Scientist: Let's start with the surface this binder covers. The target is a SMI1 / KNR4 family (SUKH-1) protein from Eubacteriales, possibly one domain of it. What does that patch look like?

Colleague: It is a mixed surface: strands with exposed aromatic and greasy side chains, a glycine-rich loop beside them, and acidic residues scattered around. Everything we discuss, structures and binding outcomes alike, is computed, not measured.

Scientist: Here are the sequences, the binder being a 67-residue minibinder.
Target: MWAKFDFNDPYEGEIIESINNIPIPVEYIDFMKKHNGGEGDTGKSWLLLYPFEELVEINEDYQEYLKDGFIIGSNGGGELFGINGDGKYFIVPDIVEEEYLTVIGNSIENLPEDINRYWSNQ
Starting binder, our first baseline: RIRERLREIFREVVERGREIAPDEIRDYIEKLREIIRSGEVKSPREIREIESFISWLERQLEELERQ

Predicted starting complex, target first:
């Protein structure tokens, strides 16, 4: 599903290992070293994946509302995507409340398919 | 709201596929650029999301014009 994605160049900057005291999964860091975010089409949803260097600043807006996770992207249509403290990928409304967080997957490789599956089951 | 508008545009482009006319995509792009130029959206995050969505639309337009 990443085949239709317009990736940014590989990330070559400083590697941080956590955001808001939540560990960043090694598999996510490895992915960003090859593909520093970008935008694309999962099939059922547009997806913006934020560049690695933007994550700290973006997540300053959410640290009060999201204690066990951090945001990595958006569908532009009112939902945000993130990674929780267990290394799982989730979707949440962009007016963030943890009770509305839904885990949708466990790997960055499968994220586009997990997003599509989420929308298929709604 | 802009988020609802982006979702509606995405759905139109994807569902209609090659049947959508290039000029319809150009119109969407122009309207979104005007939203940014007019200052209607002020959040840097939202502006980046709109700009990235415009880039996606431009890619769709290029694919249509190739065929």
């Amino acid at each position: 599903m990443w085949a239709k994605f317009d990736f940014n160049d590989p990330y070559e900057g400083e590697i941080i290992e956590s955001i808001n005291n939540i560990p960043i999964p090694v598999e996510y860091i490895d992915f960003m070293k090859k593909h520093n975010g970008g935008e694309g089409d999962t099939g059922k949803s547009w997806l913006l994946l934020y560049p690695f260097e933007e994550l700290v600043e973006i997540n300053e807006d959410y640290q009060e509302y999201l204690k066990d996770g951090f945001i990595i992207g958006s569908n532009g249509g009112g939902e945000l995507f993130g990674i929780n403290g267990d290394g799982k990928y989730f979707i949440v409304p962009d007016i963030v409340e943890e009770e509305y967080l839904t885990v949708i997957g466990n790997s960055i490789e499968n994220l586009p398919e997990d997003i599509n599956r989420y929308w298929s089951n709604q | 709201r802009i988020r609802e508008r982006l979702r509606e545009i995405f759905r139109e482009v994807v569902e209609r596929g090659r049947e959508i006319a290039p000029d319809e995509i150009r119109d969407y792009i122009e309207k979104l650029r005007e939203i940014i130029r007019s200052g209607e959206v002020k959040s840097p995050r939202e502006i980046r999301e709109i700009e990235s969505f415009i880039s996606w639309l431009e890619r769709q337009l290029e694919e249509l014009e190739r065929q």

Colleague: On the target, Trp46 and Leu48 form the greasy strand surface, Asn75 to Gly78 the loop, and Asp41, Glu54 and Asp94 are among the acids. The binder meets them with helices 1 and 3.

Scientist: Describe the change in predicted affinity when Ser52 to Asn and Trp56 to Phe are made together.

Colleague: Predicted affinity falls sharply, so the baseline stays. Both residues sit on helix 3. Ser52 lies against the target's Trp46 and Leu48, and Trp56 covers its Gly40, Asp41 and Trp46. The variant has no dependable modelled placement, so its new contacts can't be read. Perhaps the smaller Phe ring covers less, but the pair can't be separated here.

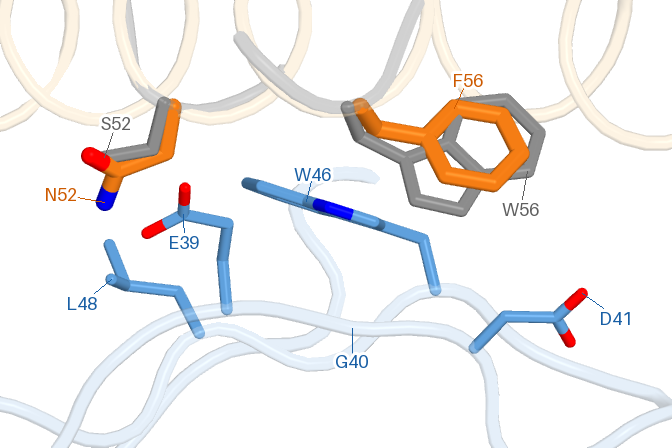
Ser52 to Asn and Trp56 to Phe laid onto the earlier pose: old side chains gray, new ones orange, and the target's Asp41, Trp46 and Leu48 among those in blue. Only one of the repeated predictions is pictured each time, with dashes for its possible hydrogen bonds; a bond that most other predictions lack is treated as absent in the text.

Scientist: Next trial, on helix 2. Is the Leu32 to Ala variant better, worse or the same as the baseline for binding?

Colleague: Worse, by prediction, and it is dropped. Leu32 has no steady contact with the target, and the variant's pose is uncertain, so the interface doesn't explain the loss. Leu32 may instead help hold the binder's own helices together, since Ala offers much less greasy surface.

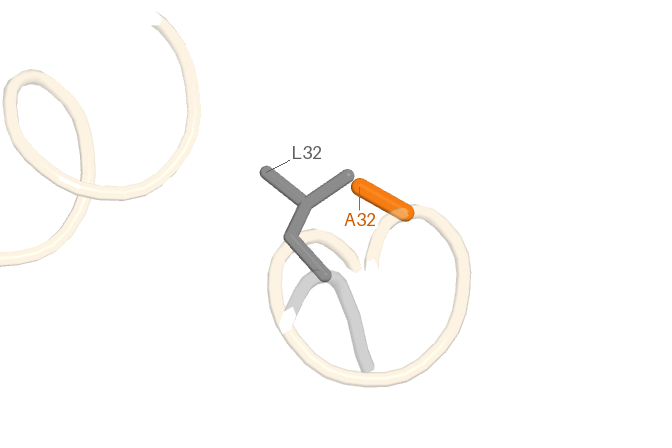
Leu32 to Ala, with no target residue close enough to be drawn.

Scientist: After the Ser52 to Thr mutation, is the predicted binding going down?

Colleague: Yes, it goes down, and the baseline is unchanged. Ser52 sits against the target's Trp46 and Leu48. Thr keeps the hydroxyl but adds a methyl group, so a likely reason is that this spot has little room to spare. The model gives no reliable pose to confirm that.

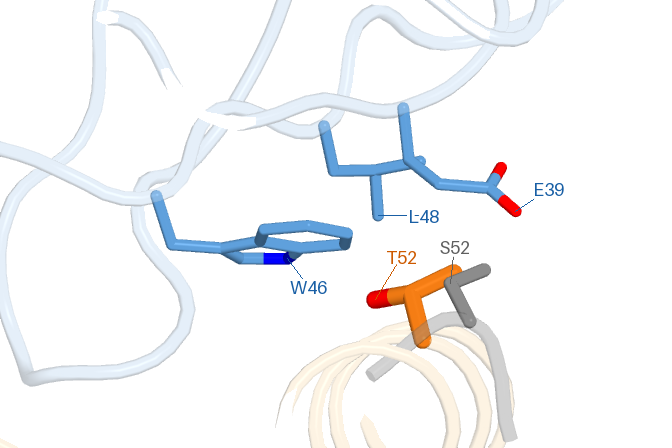
Ser52 to Thr beside the target's Glu39, Trp46 and Leu48.

Scientist: Describe the change in predicted affinity from Arg59 to Val, further along helix 3.

Colleague: Predicted affinity falls, so Arg59 stays. In the baseline it only grazes the target's Asp6, and Val59 has no trustworthy pose. So slight a contact doesn't account for the drop.

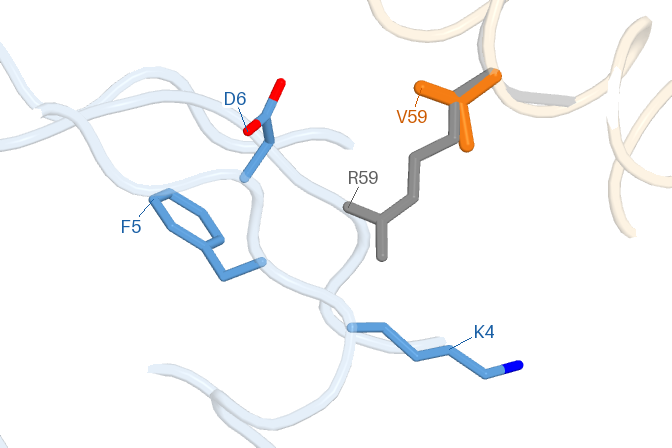
Arg59 to Val laid onto the earlier pose, near the target's Lys4, Phe5 and Asp6.

Scientist: And the Arg45 to His variant, is it better, worse or the same as the baseline?

Colleague: Much worse, by prediction; Arg45 is kept. From helix 3, its side chain hydrogen-bonds to the target's Tyr62. His is shorter and carries less positive charge, so it probably can't replace that reach. Where His45 would settle is unclear.

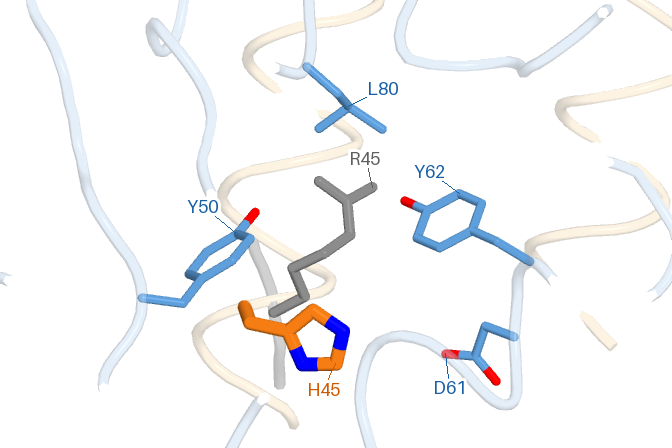
Arg45 to His, with the target's Tyr50, Asp61, Tyr62 and Leu80.

Scientist: With Trp56 to Tyr, is the predicted binding going down?

Colleague: Yes, a long way down, and the baseline holds. Trp56 packs over the target's Gly40, Asp41 and Trp46. Tyr is still aromatic but smaller, so it likely covers less of that surface. Again, the variant's own contacts can't be read with confidence.

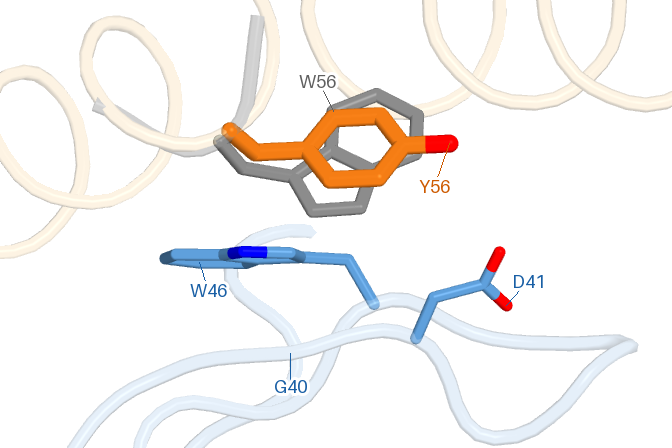
Trp56 to Tyr laid onto the earlier pose, over the target's Gly40, Asp41 and Trp46.

Scientist: Describe the change in predicted affinity resulting from Glu49 to Val.

Colleague: Predicted affinity falls, so Glu49 remains. On helix 3, it packs on the target's Leu48 and hydrogen-bonds to its Tyr50 and Ser74. Val's side chain can't form hydrogen bonds, which probably leaves those two polar partners unsatisfied. No firm pose emerges for Val49.

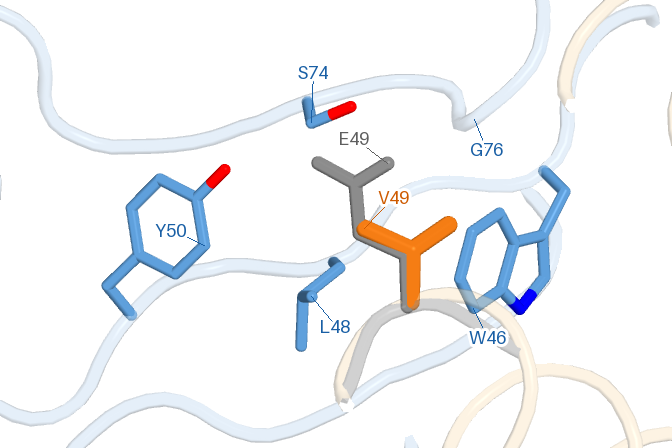
Glu49 to Val laid onto the earlier pose, near the target's Leu48, Tyr50 and Ser74.

Scientist: Now Ser52 to Asn by itself. Better, worse or the same?

Colleague: Worse, by prediction, and not carried forward. Asn is bulkier than Ser, as Thr is, so crowding against the target's Trp46 and Leu48 remains a fair guess, though the pose is unresolved. The drop is smaller than when Trp56 to Phe came along, which suggests that the Phe did harm too.

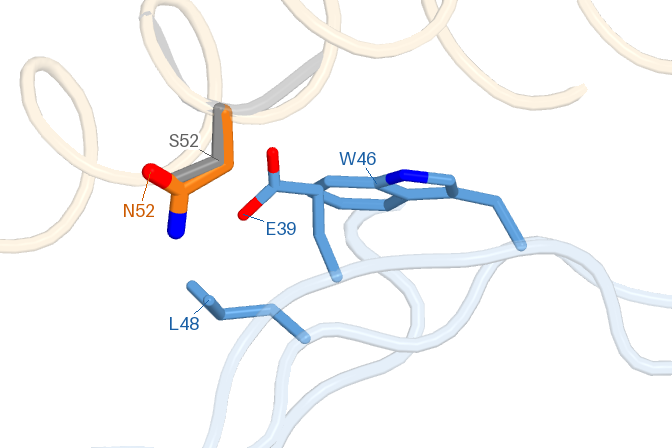
Ser52 to Asn laid onto the earlier pose, beside the target's Glu39, Trp46 and Leu48.

Scientist: After Glu49 to Trp, is the predicted binding going down?

Colleague: Yes, and by a large margin, so the baseline stands. Trp is far bulkier than Glu and lacks its negative charge, so it is poorly suited to replace the hydrogen bonds to the target's Tyr50 and Ser74. The modelled placement is too unsure to show more.

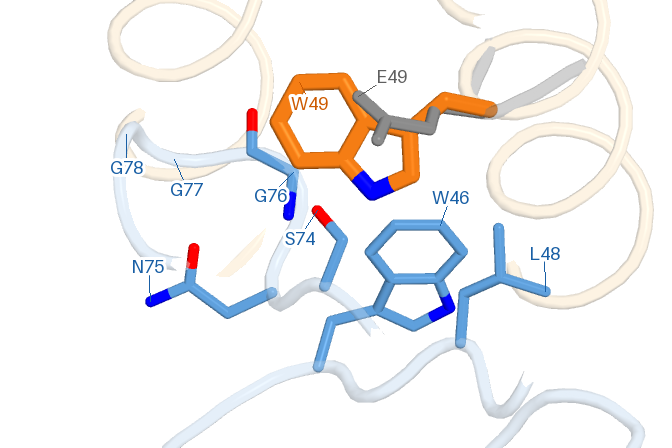
Glu49 to Trp laid onto the earlier pose, with the target's Trp46, Leu48, Ser74 and Gly76 among those drawn.

Scientist: Describe the change in predicted affinity when Arg7 to Gln, on helix 1, and Glu49 to Asp are combined.

Colleague: Predicted affinity rises, and both mutations enter the new baseline. Arg7 gives up a salt bridge with the target's Glu79 and a hydrogen bond to the backbone of Gly77; Gln7 only packs on Gly77. Asp49 keeps the hydrogen bonds to Tyr50 and Ser74 and also packs on Tyr50. Asp is likely tolerated because it keeps the acid, but the gain belongs to the pair.

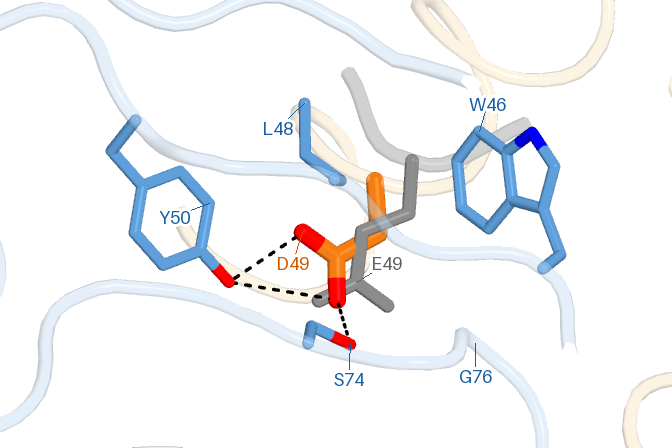
Glu49 to Asp, with the target's Trp46, Leu48, Tyr50, Ser74 and Gly76.

Scientist: On that baseline, is Arg3 to Met better, worse or the same?

Colleague: Better, by prediction, and it becomes the baseline. At the start of helix 1, Arg3 forms a salt bridge with the target's Asp94 and packs on Ile95. Met3 rests on Gly76 instead, while the binder's Arg1 takes over the salt bridge. That may be why a charge at position 3 can be spared.

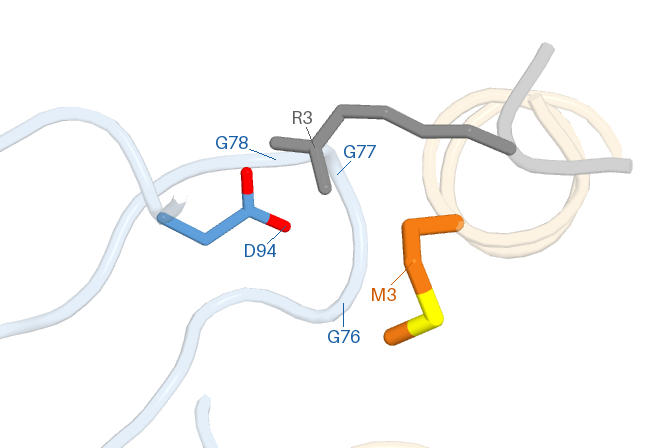
Arg3 to Met, the old binder laid onto the new pose, with the target's Gly76, Gly77, Gly78 and Asp94.

Scientist: With Phe53 to Trp, on helix 3, is the predicted binding going down?

Colleague: Yes, it goes far down, and Phe53 stays. Trp53 still packs on the target's Trp46 and even gains a hydrogen bond to the backbone of Gly76. But Arg1 loses Asp94, Leu6 loses Gly76 and Arg48 loses its packing on Glu54. The larger ring seems to disturb its neighbours in this setting.

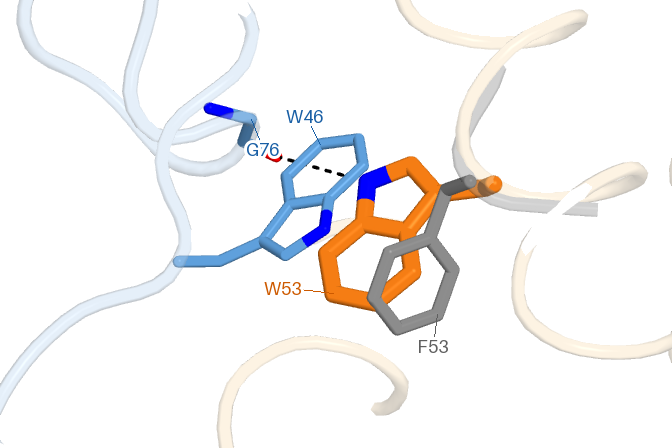
Phe53 to Trp, with the target's Trp46 and Gly76.

Scientist: Describe the change in predicted affinity resulting from Met3 to Glu.

Colleague: Predicted affinity holds about steady, so the baseline keeps Met3. Glu3 packs on the target's Gly76 and Gly77 but brings a negative charge close to Asp94. The added packing may roughly offset that repulsion.

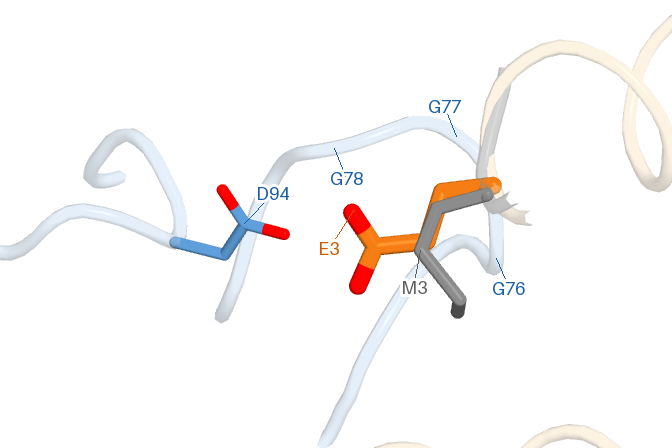
Met3 to Glu, with the target's Gly76, Gly77, Gly78 and Asp94.

Scientist: Glu15 to Gln, also on helix 1: better, worse or the same?

Colleague: About the same, by prediction, and Glu15 is retained. Neither side chain has a steady contact with the target, so losing the charge there plausibly matters little.

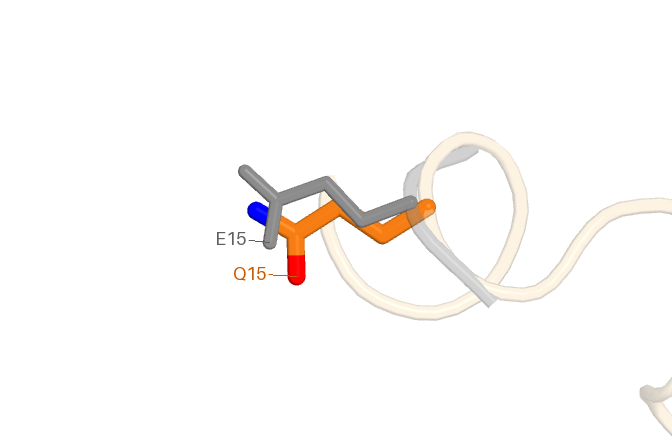
Glu15 to Gln, with no target residue close enough to be drawn.

Scientist: If Gln7 goes back to Arg and Phe53 becomes Trp in one trial, is the predicted binding going down?

Colleague: No, it stays roughly level, and neither mutation is kept. Gln7 had a hydrogen bond to the backbone of the target's Asn75; Arg7 packs on Gly78, Glu79 and Pro93. Trp53 now reaches Gly76 and Gly77 as well as Trp46, and the whole pose shifts. Trp53 alone did badly, so Arg7 may compensate here, but Arg7 has no trial of its own on this baseline.

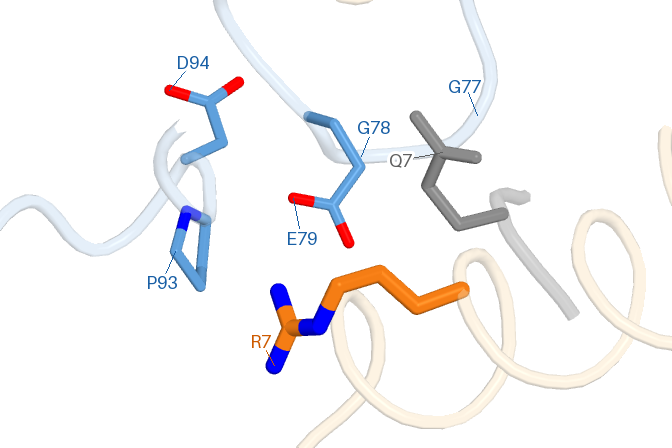
Gln7 to Arg, the old binder laid onto the new pose, with the target's Gly77, Gly78, Glu79, Pro93 and Asp94.

Scientist: Describe the change in predicted affinity resulting from Arg59 to Tyr.

Colleague: Predicted affinity rises, and Tyr59 joins the baseline. The contacts don't explain it: Arg59 had salt bridges with the target's Asp6 and Glu39, while Tyr59 touches nothing steadily. The pose shifts, moving Leu6 from Gly76 onto Gly77 and Gly78 and bringing Met3 to Asp94, but Arg1 loses its salt bridge there.

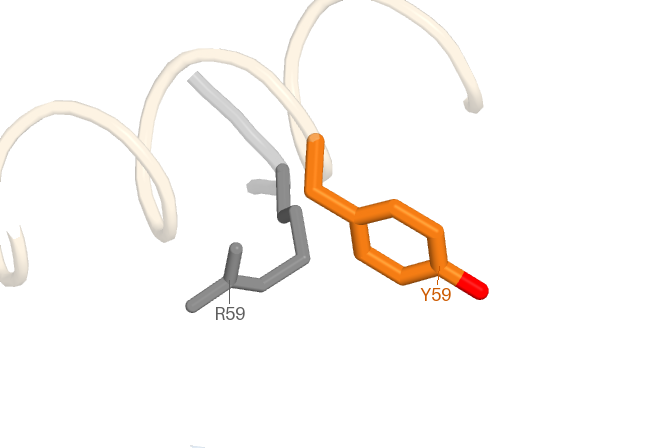
Arg59 to Tyr, the old binder laid onto the new pose, with no target residue close enough to be drawn.

Scientist: Where does that leave the design?

Colleague: This is the overall best, carrying Arg3 to Met, Arg7 to Gln, Glu49 to Asp and Arg59 to Tyr. It is predicted to bind far better than the start, with a confident modelled interface.
Final binder: RIMERLQEIFREVVERGREIAPDEIRDYIEKLREIIRSGEVKSPREIRDIESFISWLEYQLEELERQ

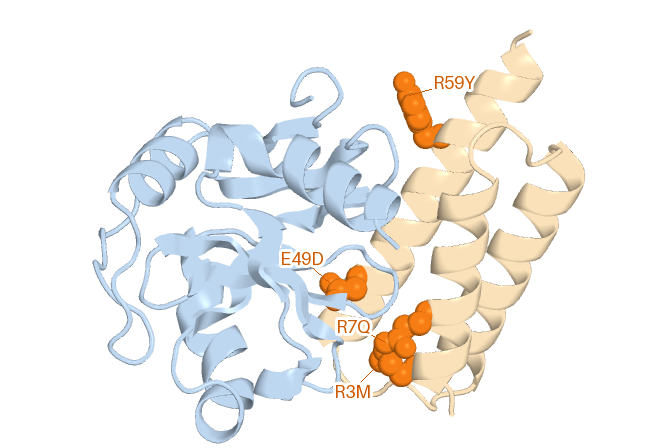
The whole final complex, target pale blue and binder pale orange, with the side chains that differ from the start as orange spheres.

Scientist: So what does this target want from a binder?

Colleague: The predictions favor a large aromatic anchor at position 56, where Trp packs on the target's Asp41, Ser45 and Trp46; Tyr fares much worse, and Phe looks poor too, though it was only tried alongside Asn52. Position 52 wants to stay small and polar: Ser hydrogen-bonds to Glu39 and Trp46, while Thr and Asn both lose out.

Position 49 wants a short acid for Tyr50 and Ser74. Asp works, though its gain came together with Gln7, and Val and Trp should be avoided. Position 45 wants Arg, which reaches Tyr62 and Asp94, and not His.

On helix 1, Phe10 and Leu6 cover the glycine loop, and Phe10 also reaches Trp46 and Trp119. Position 3 is forgiving: Met beats Arg, and Glu about matches Met. Phe is the safer choice at 53, since Trp did badly alone and only broke even beside Arg7.

Two cautions remain. Leu32 is worth keeping although it doesn't touch the target, and position 59 favors Tyr over Arg and Arg over Val for reasons the contacts don't reveal.